# Reshaping a nanobody against a RelE/ParE family toxin

The surface this nanobody covered was mostly helical, a patch of leucines, alanines and a tryptophan, with acidic side chains and a little strand at its edges. It belongs to a type II toxin-antitoxin system RelE/ParE family toxin from Actinomycetota. All the structures here were computer models, and the binding outcomes were predictions drawn from them, not measurements.

Target sequence: MQTFISVKYEVKFTGGALRDLDALPSAIAWAVLAFCDGPLAENSKRVGKALRNQLNGLHSARRGESRIIYRVDETVVTVDVVRIRHRAQAYQGKA

Starting nanobody: QVQLQESGGGLVQAGGSLRLSCAASGNTSKFNAMGWYRQAPGKEREFVAAISVLGVTKYADSVKGRFTISRDNAKNTVYLQMNSLKPEDTAVYYCASGEGKYWGQGTQVTVSS

Numbering runs sequentially along each chain, without an antibody scheme. At the outset, the nanobody's three binding loops, CDR1 to CDR3, lay around the target helix bearing W30, L33, A34 and D37. Each mutant carried swaps in the nanobody and was compared with the baseline, the best design up to that point.

## 1. T28I and A33P

With T28I and A33P, the nanobody was predicted to outperform the starting design. Both swaps sat in CDR1, where position 28 made no lasting contact before or after. The binder's A33 had rested on target L33 and A34 and hydrogen-bonded to D37 through its backbone. Proline, lacking a backbone NH, gave up that bond but also reached target W30. Its compact ring plausibly suited this nonpolar spot, though the swaps were not separated. Both entered the baseline.

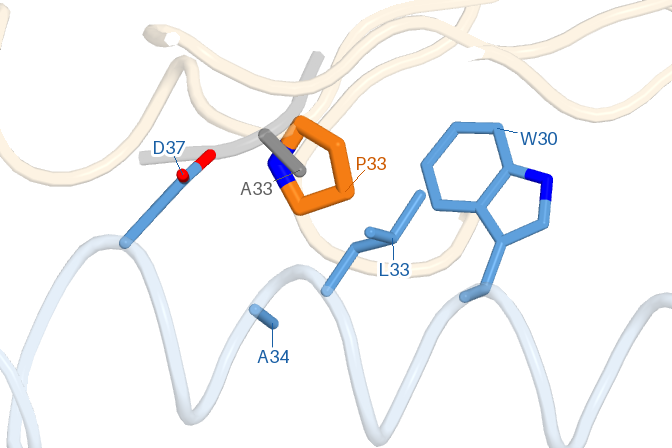
A33P beside target W30, L33, A34 and D37, with the old side chain gray, the new one orange and target residues blue. Dashes in these pictures mark polar contacts in a single prediction; the text follows the consensus of the predictions, so the two can differ.

## 2. F31Y and L54G

The predicted effect of F31Y and L54G on binding was strongly favorable. In CDR1, F31 had found no regular partner, whereas tyrosine lay against target K8. In CDR2, L54 had leaned on target V11, while glycine only grazed V11 and D37. The binder's P33 also gained contact with D37. Shedding the leucine may have let the loops settle, but the credit belonged to the pair, and both were carried forward.

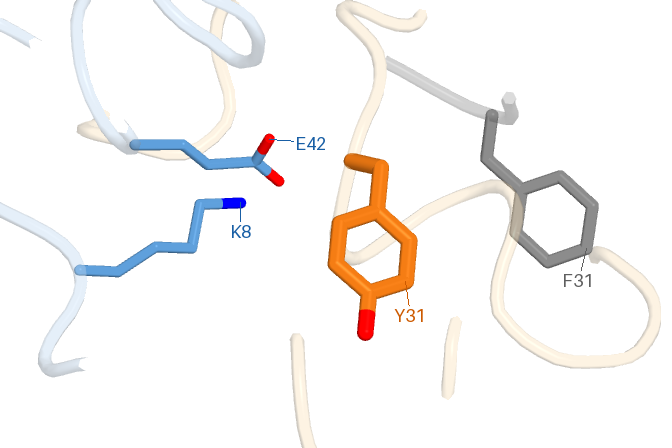
F31Y near target K8 and E42, with the old binder laid onto the new pose.

## 3. V53K and V56L

The V53K and V56L mutant was classed as reducing predicted affinity. Within CDR2, leucine kept the valine's contacts with target F13 and L33. K53 retained the backbone hydrogen bond to target D37 but lost the packing there, as did the binder's P33. It also brought a positive charge close to target K8, a possible source of repulsion. The baseline stayed.

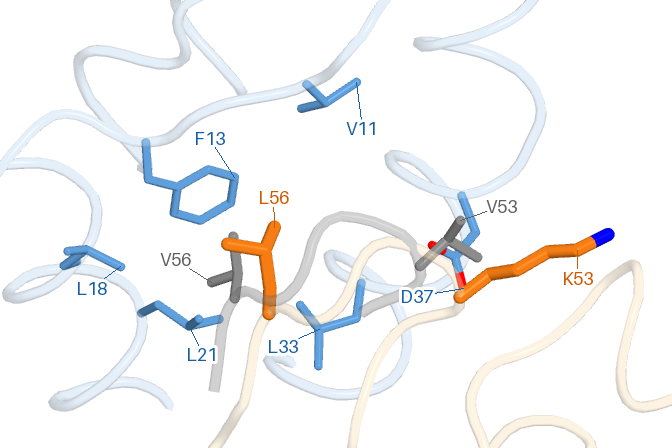
V56L and V53K with target V11, F13, L18, L21, L33 and D37.

## 4. P33Y and V53K

Combining P33Y with V53K left the baseline as by far the better predicted binder. No reliable arrangement of the complex emerged, so the new contacts were unknown. Tyrosine may have been too large for proline's seat on the target helix, though V53K had already appeared in a losing mutant.

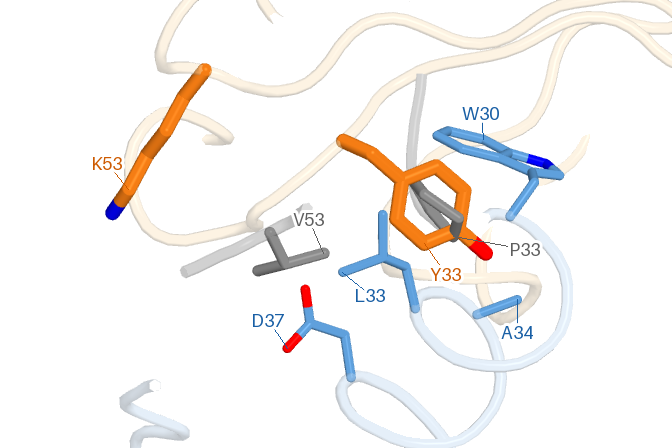
P33Y and V53K with target W30, L33, A34 and D37.

## 5. V56I and E99D

V56I and E99D had essentially no net effect on predicted binding. Isoleucine covered target F13 and L33 as valine had. In CDR3, E99 had lain across target W30, A31 and A34 and formed a salt bridge with R63, and the shorter aspartate held none of these contacts. Either they mattered little or isoleucine compensated. Neither swap was kept.

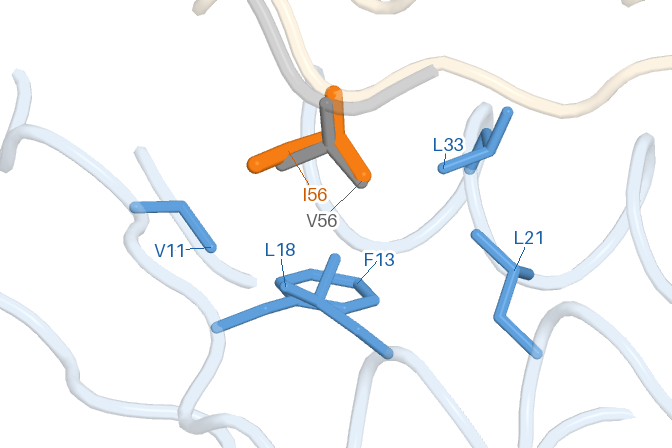
V56I among target V11, F13, L18, L21 and L33.

## 6. Y31F and P33A

Reverting CDR1 with Y31F and P33A was predicted to lower affinity. Phenylalanine lost the contact with target K8. Alanine regained its backbone bond to target D37 but no longer packed against W30 or D37, although the binder's N32 now touched D37. This suggested that at least one of the reverted residues had been useful, and the baseline kept both.

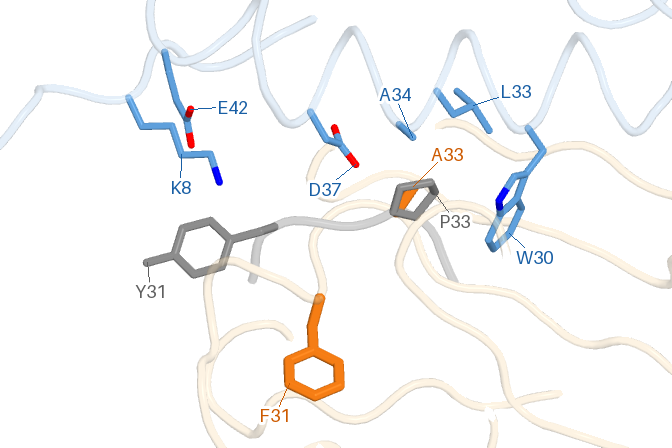
P33A and Y31F with target K8, W30, L33, A34, D37 and E42.

## 7. V56A and K58Q

With V56A and K58Q, the mutant fell far behind the baseline as a predicted binder. Alanine still met target F13 but no longer reached L33. K58, also in CDR2, had hydrogen-bonded to the backbone of target L21, D22 and L24, whereas glutamine kept only the packing on A29. Lysine's charged tip suits the carbonyl oxygens exposed at the end of a helix, so that loss was a plausible cause, alongside the thinner nonpolar contact.

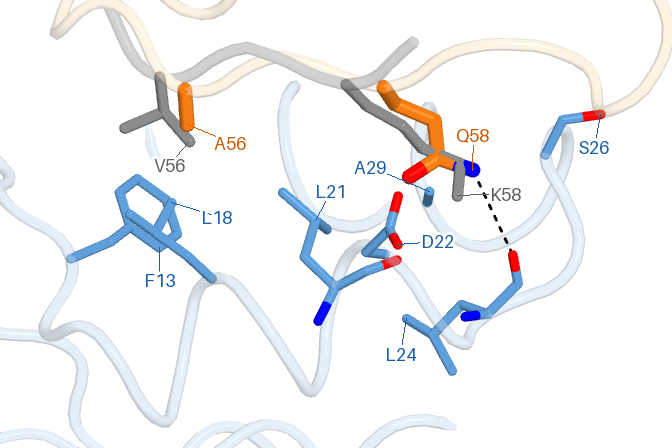
K58Q and V56A with target F13, L18, L21, D22, L24, S26 and A29.

## 8. P33A and E99D

The computed effect of P33A and E99D on binding was strongly unfavorable. Alanine touched target W30 and D37 but left L33 and A34, and aspartate again lost the glutamate's contacts. The wider interface shifted too: binder Y31, V56 and K58 made new contacts with target K8, L18 and S26, respectively, while framework K64 lost its salt bridge to target D22. Since E99D had been tolerated alongside V56I, losing proline was the likelier culprit, though the swaps may have compounded each other.

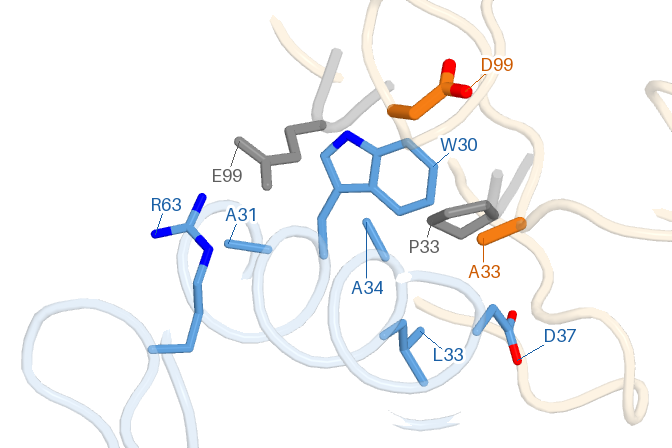
P33A and E99D with target W30, A31, L33, A34, D37 and R63.

## 9. P33K and V56Y

P33K with V56Y was classed as sharply reducing predicted affinity. The model could not place this mutant dependably, leaving no contacts to explain the result. Lysine on a largely nonpolar helix face could have been costly, as could a bulky ring where valine had met target F13 and L33.

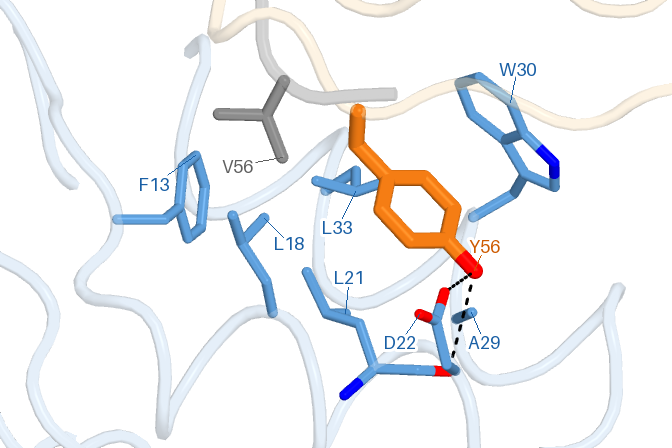
V56Y with target F13, L18, L21, D22, A29, W30 and L33.

## 10. K30W and P33M

Against K30W and P33M, the baseline remained the better predicted binder. The nanobody's position 30, in CDR1, formed no lasting contact with either side chain. Methionine covered target W30, L33 and A34 and traded packing on D37 for a backbone hydrogen bond. Such similar contacts explained little, though proline's rigidity may have mattered.

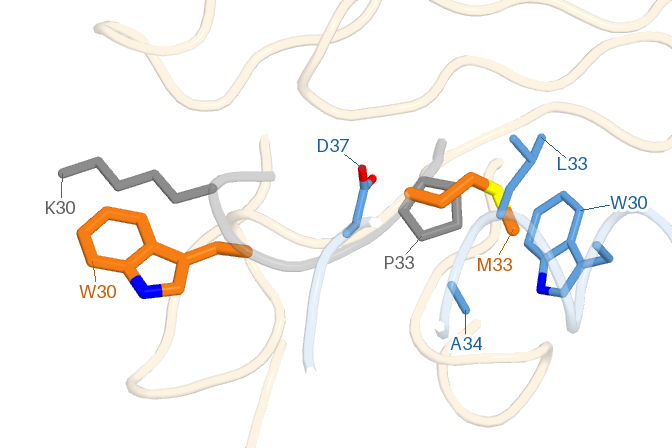
P33M and K30W with target W30, L33, A34 and D37.

## 11. V53L and E99M

The effect of V53L and E99M on predicted binding was roughly nil. Leucine preserved both the backbone bond and the packing at target D37, while the binder's N32 replaced P33 as another partner for that residue. Methionine lay across target W30, A31 and A34 without the salt bridge to R63, suggesting that the charge pair was dispensable. The baseline was unchanged.

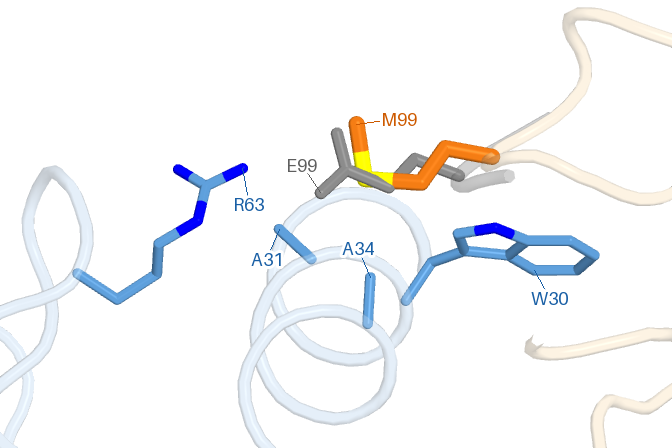
E99M with target W30, A31, A34 and R63.

## 12. S52N and K58S

The S52N and K58S mutant came out as strongly affinity-reducing in the prediction. In CDR2, serine 52 had only brushed target L33 and D37, while asparagine pressed against both and hydrogen-bonded to D37. Serine at 58, however, lost the lysine's bonds to the target backbone and scarcely reached A29. Both mutants lacking K58 had now fared badly, pointing to it as an anchor, though neither changed it alone.

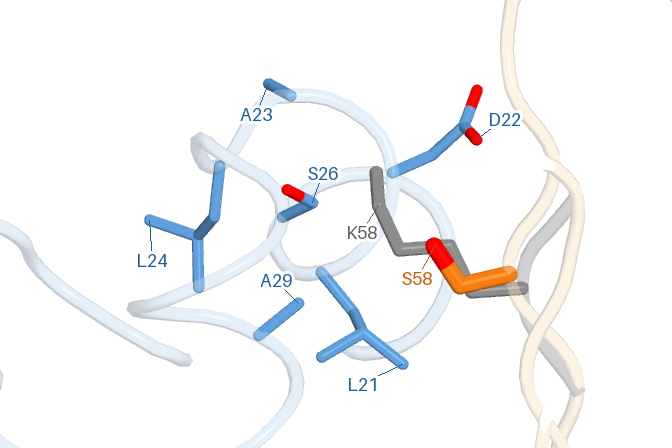
K58S with target L21, D22, A23, L24, S26 and A29.

## 13. P33Q and V53I

P33Q and V53I left the baseline far ahead in predicted binding, and no trustworthy complex emerged. Isoleucine was a modest change at a position that had accepted leucine. Suspicion therefore fell on the flexible, polar glutamine replacing proline against the target helix.

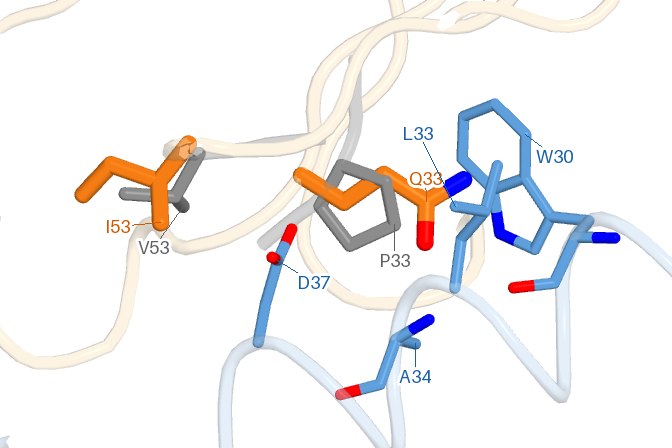
P33Q and V53I with target W30, L33, A34 and D37.

## 14. Y31R and S52P

Together, Y31R and S52P had a strongly unfavorable effect on predicted binding. The nanobody's placement was too uncertain to read contacts from. Proline could have distorted CDR2 beside target L33 and D37, or arginine could have sat poorly near target K8, and this mutant alone could not tell which.

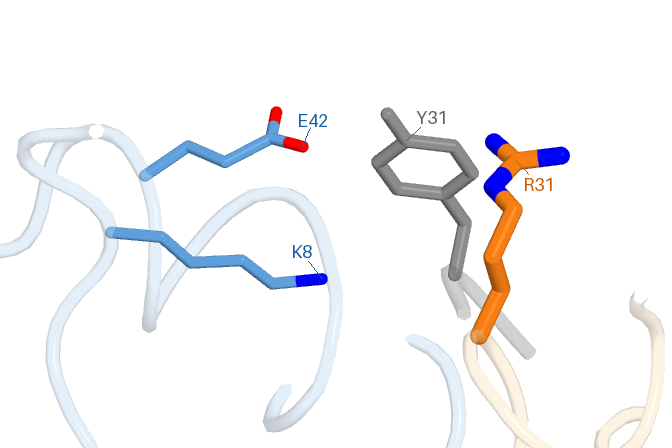
Y31R near target K8 and E42.

## 15. Y31R and E99M

Y31R paired with E99M was classed as about neutral for predicted affinity. Arginine packed against target K8 and D37 and hydrogen-bonded to the D37 backbone. Methionine again kept the glutamate's packing without its salt bridge. Arginine thus seemed acceptable here, making S52P the likelier problem in the previous mutant. The baseline stayed.

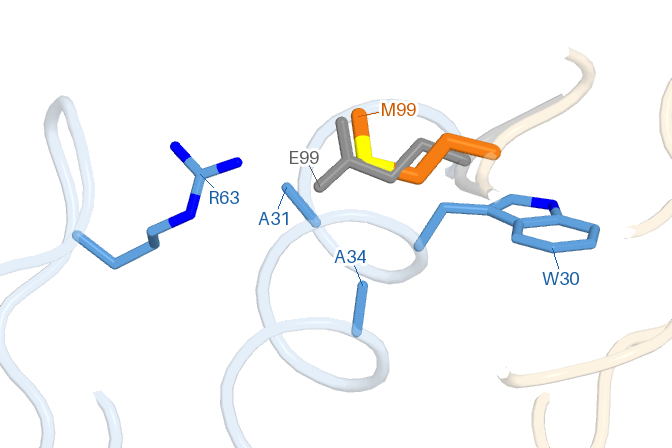
E99M with target W30, A31, A34 and R63.

## 16. A50W and G100W

With A50W and G100W, the nanobody was predicted to bind far worse than the baseline. A50 in CDR2 had rested on target W30, and G100 in CDR3 had just skimmed it. The mutant yielded no dependable complex, so crowding of W30 by either large ring remained an inference.

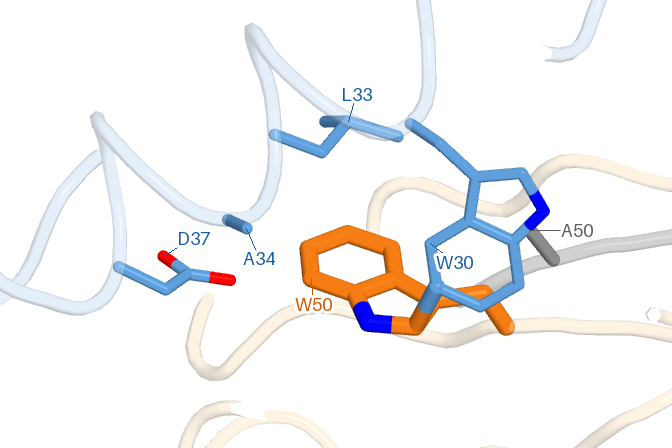
A50W with target W30, L33, A34 and D37.

## What the target wants

The best design was mutant 2, carrying T28I, F31Y, A33P and L54G. It was predicted to bind far better than the start, with moderate confidence in the modelled interface.

Final nanobody: QVQLQESGGGLVQAGGSLRLSCAASGNISKYNPMGWYRQAPGKEREFVAAISVGGVTKYADSVKGRFTISRDNAKNTVYLQMNSLKPEDTAVYYCASGEGKYWGQGTQVTVSS

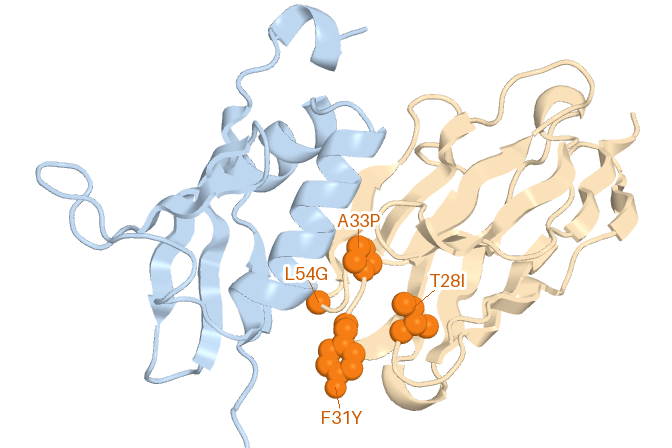
The final complex, with the target pale blue, the binder pale orange and side chains that differ from the start as orange spheres.

Because swaps came in pairs, preferences at single positions were inferred. The predictions favored a close fit around target W30, supplied by the binder's P33, A50 and A96 and framework Y37 and F47. Proline at 33 and lysine at 58, the latter bonded to the backbone of target L21, D22 and L24, looked most worth preserving, since every mutant replacing either did worse.

Elsewhere on the binder, they favored a medium aliphatic side chain at 56 against target F13 and L33, and valine or leucine at 53 beside target D37. Tyrosine or arginine suited 31, near target K8, and glycine at 54 was part of the largest gain. Position 99 accepted glutamate or methionine, with little apparent need for a salt bridge.

The predictions argued against lysine at 53, proline at 52, alanine or tyrosine at 56, and tryptophans at 50 and 100, where the binder already sat close to the target's own tryptophan.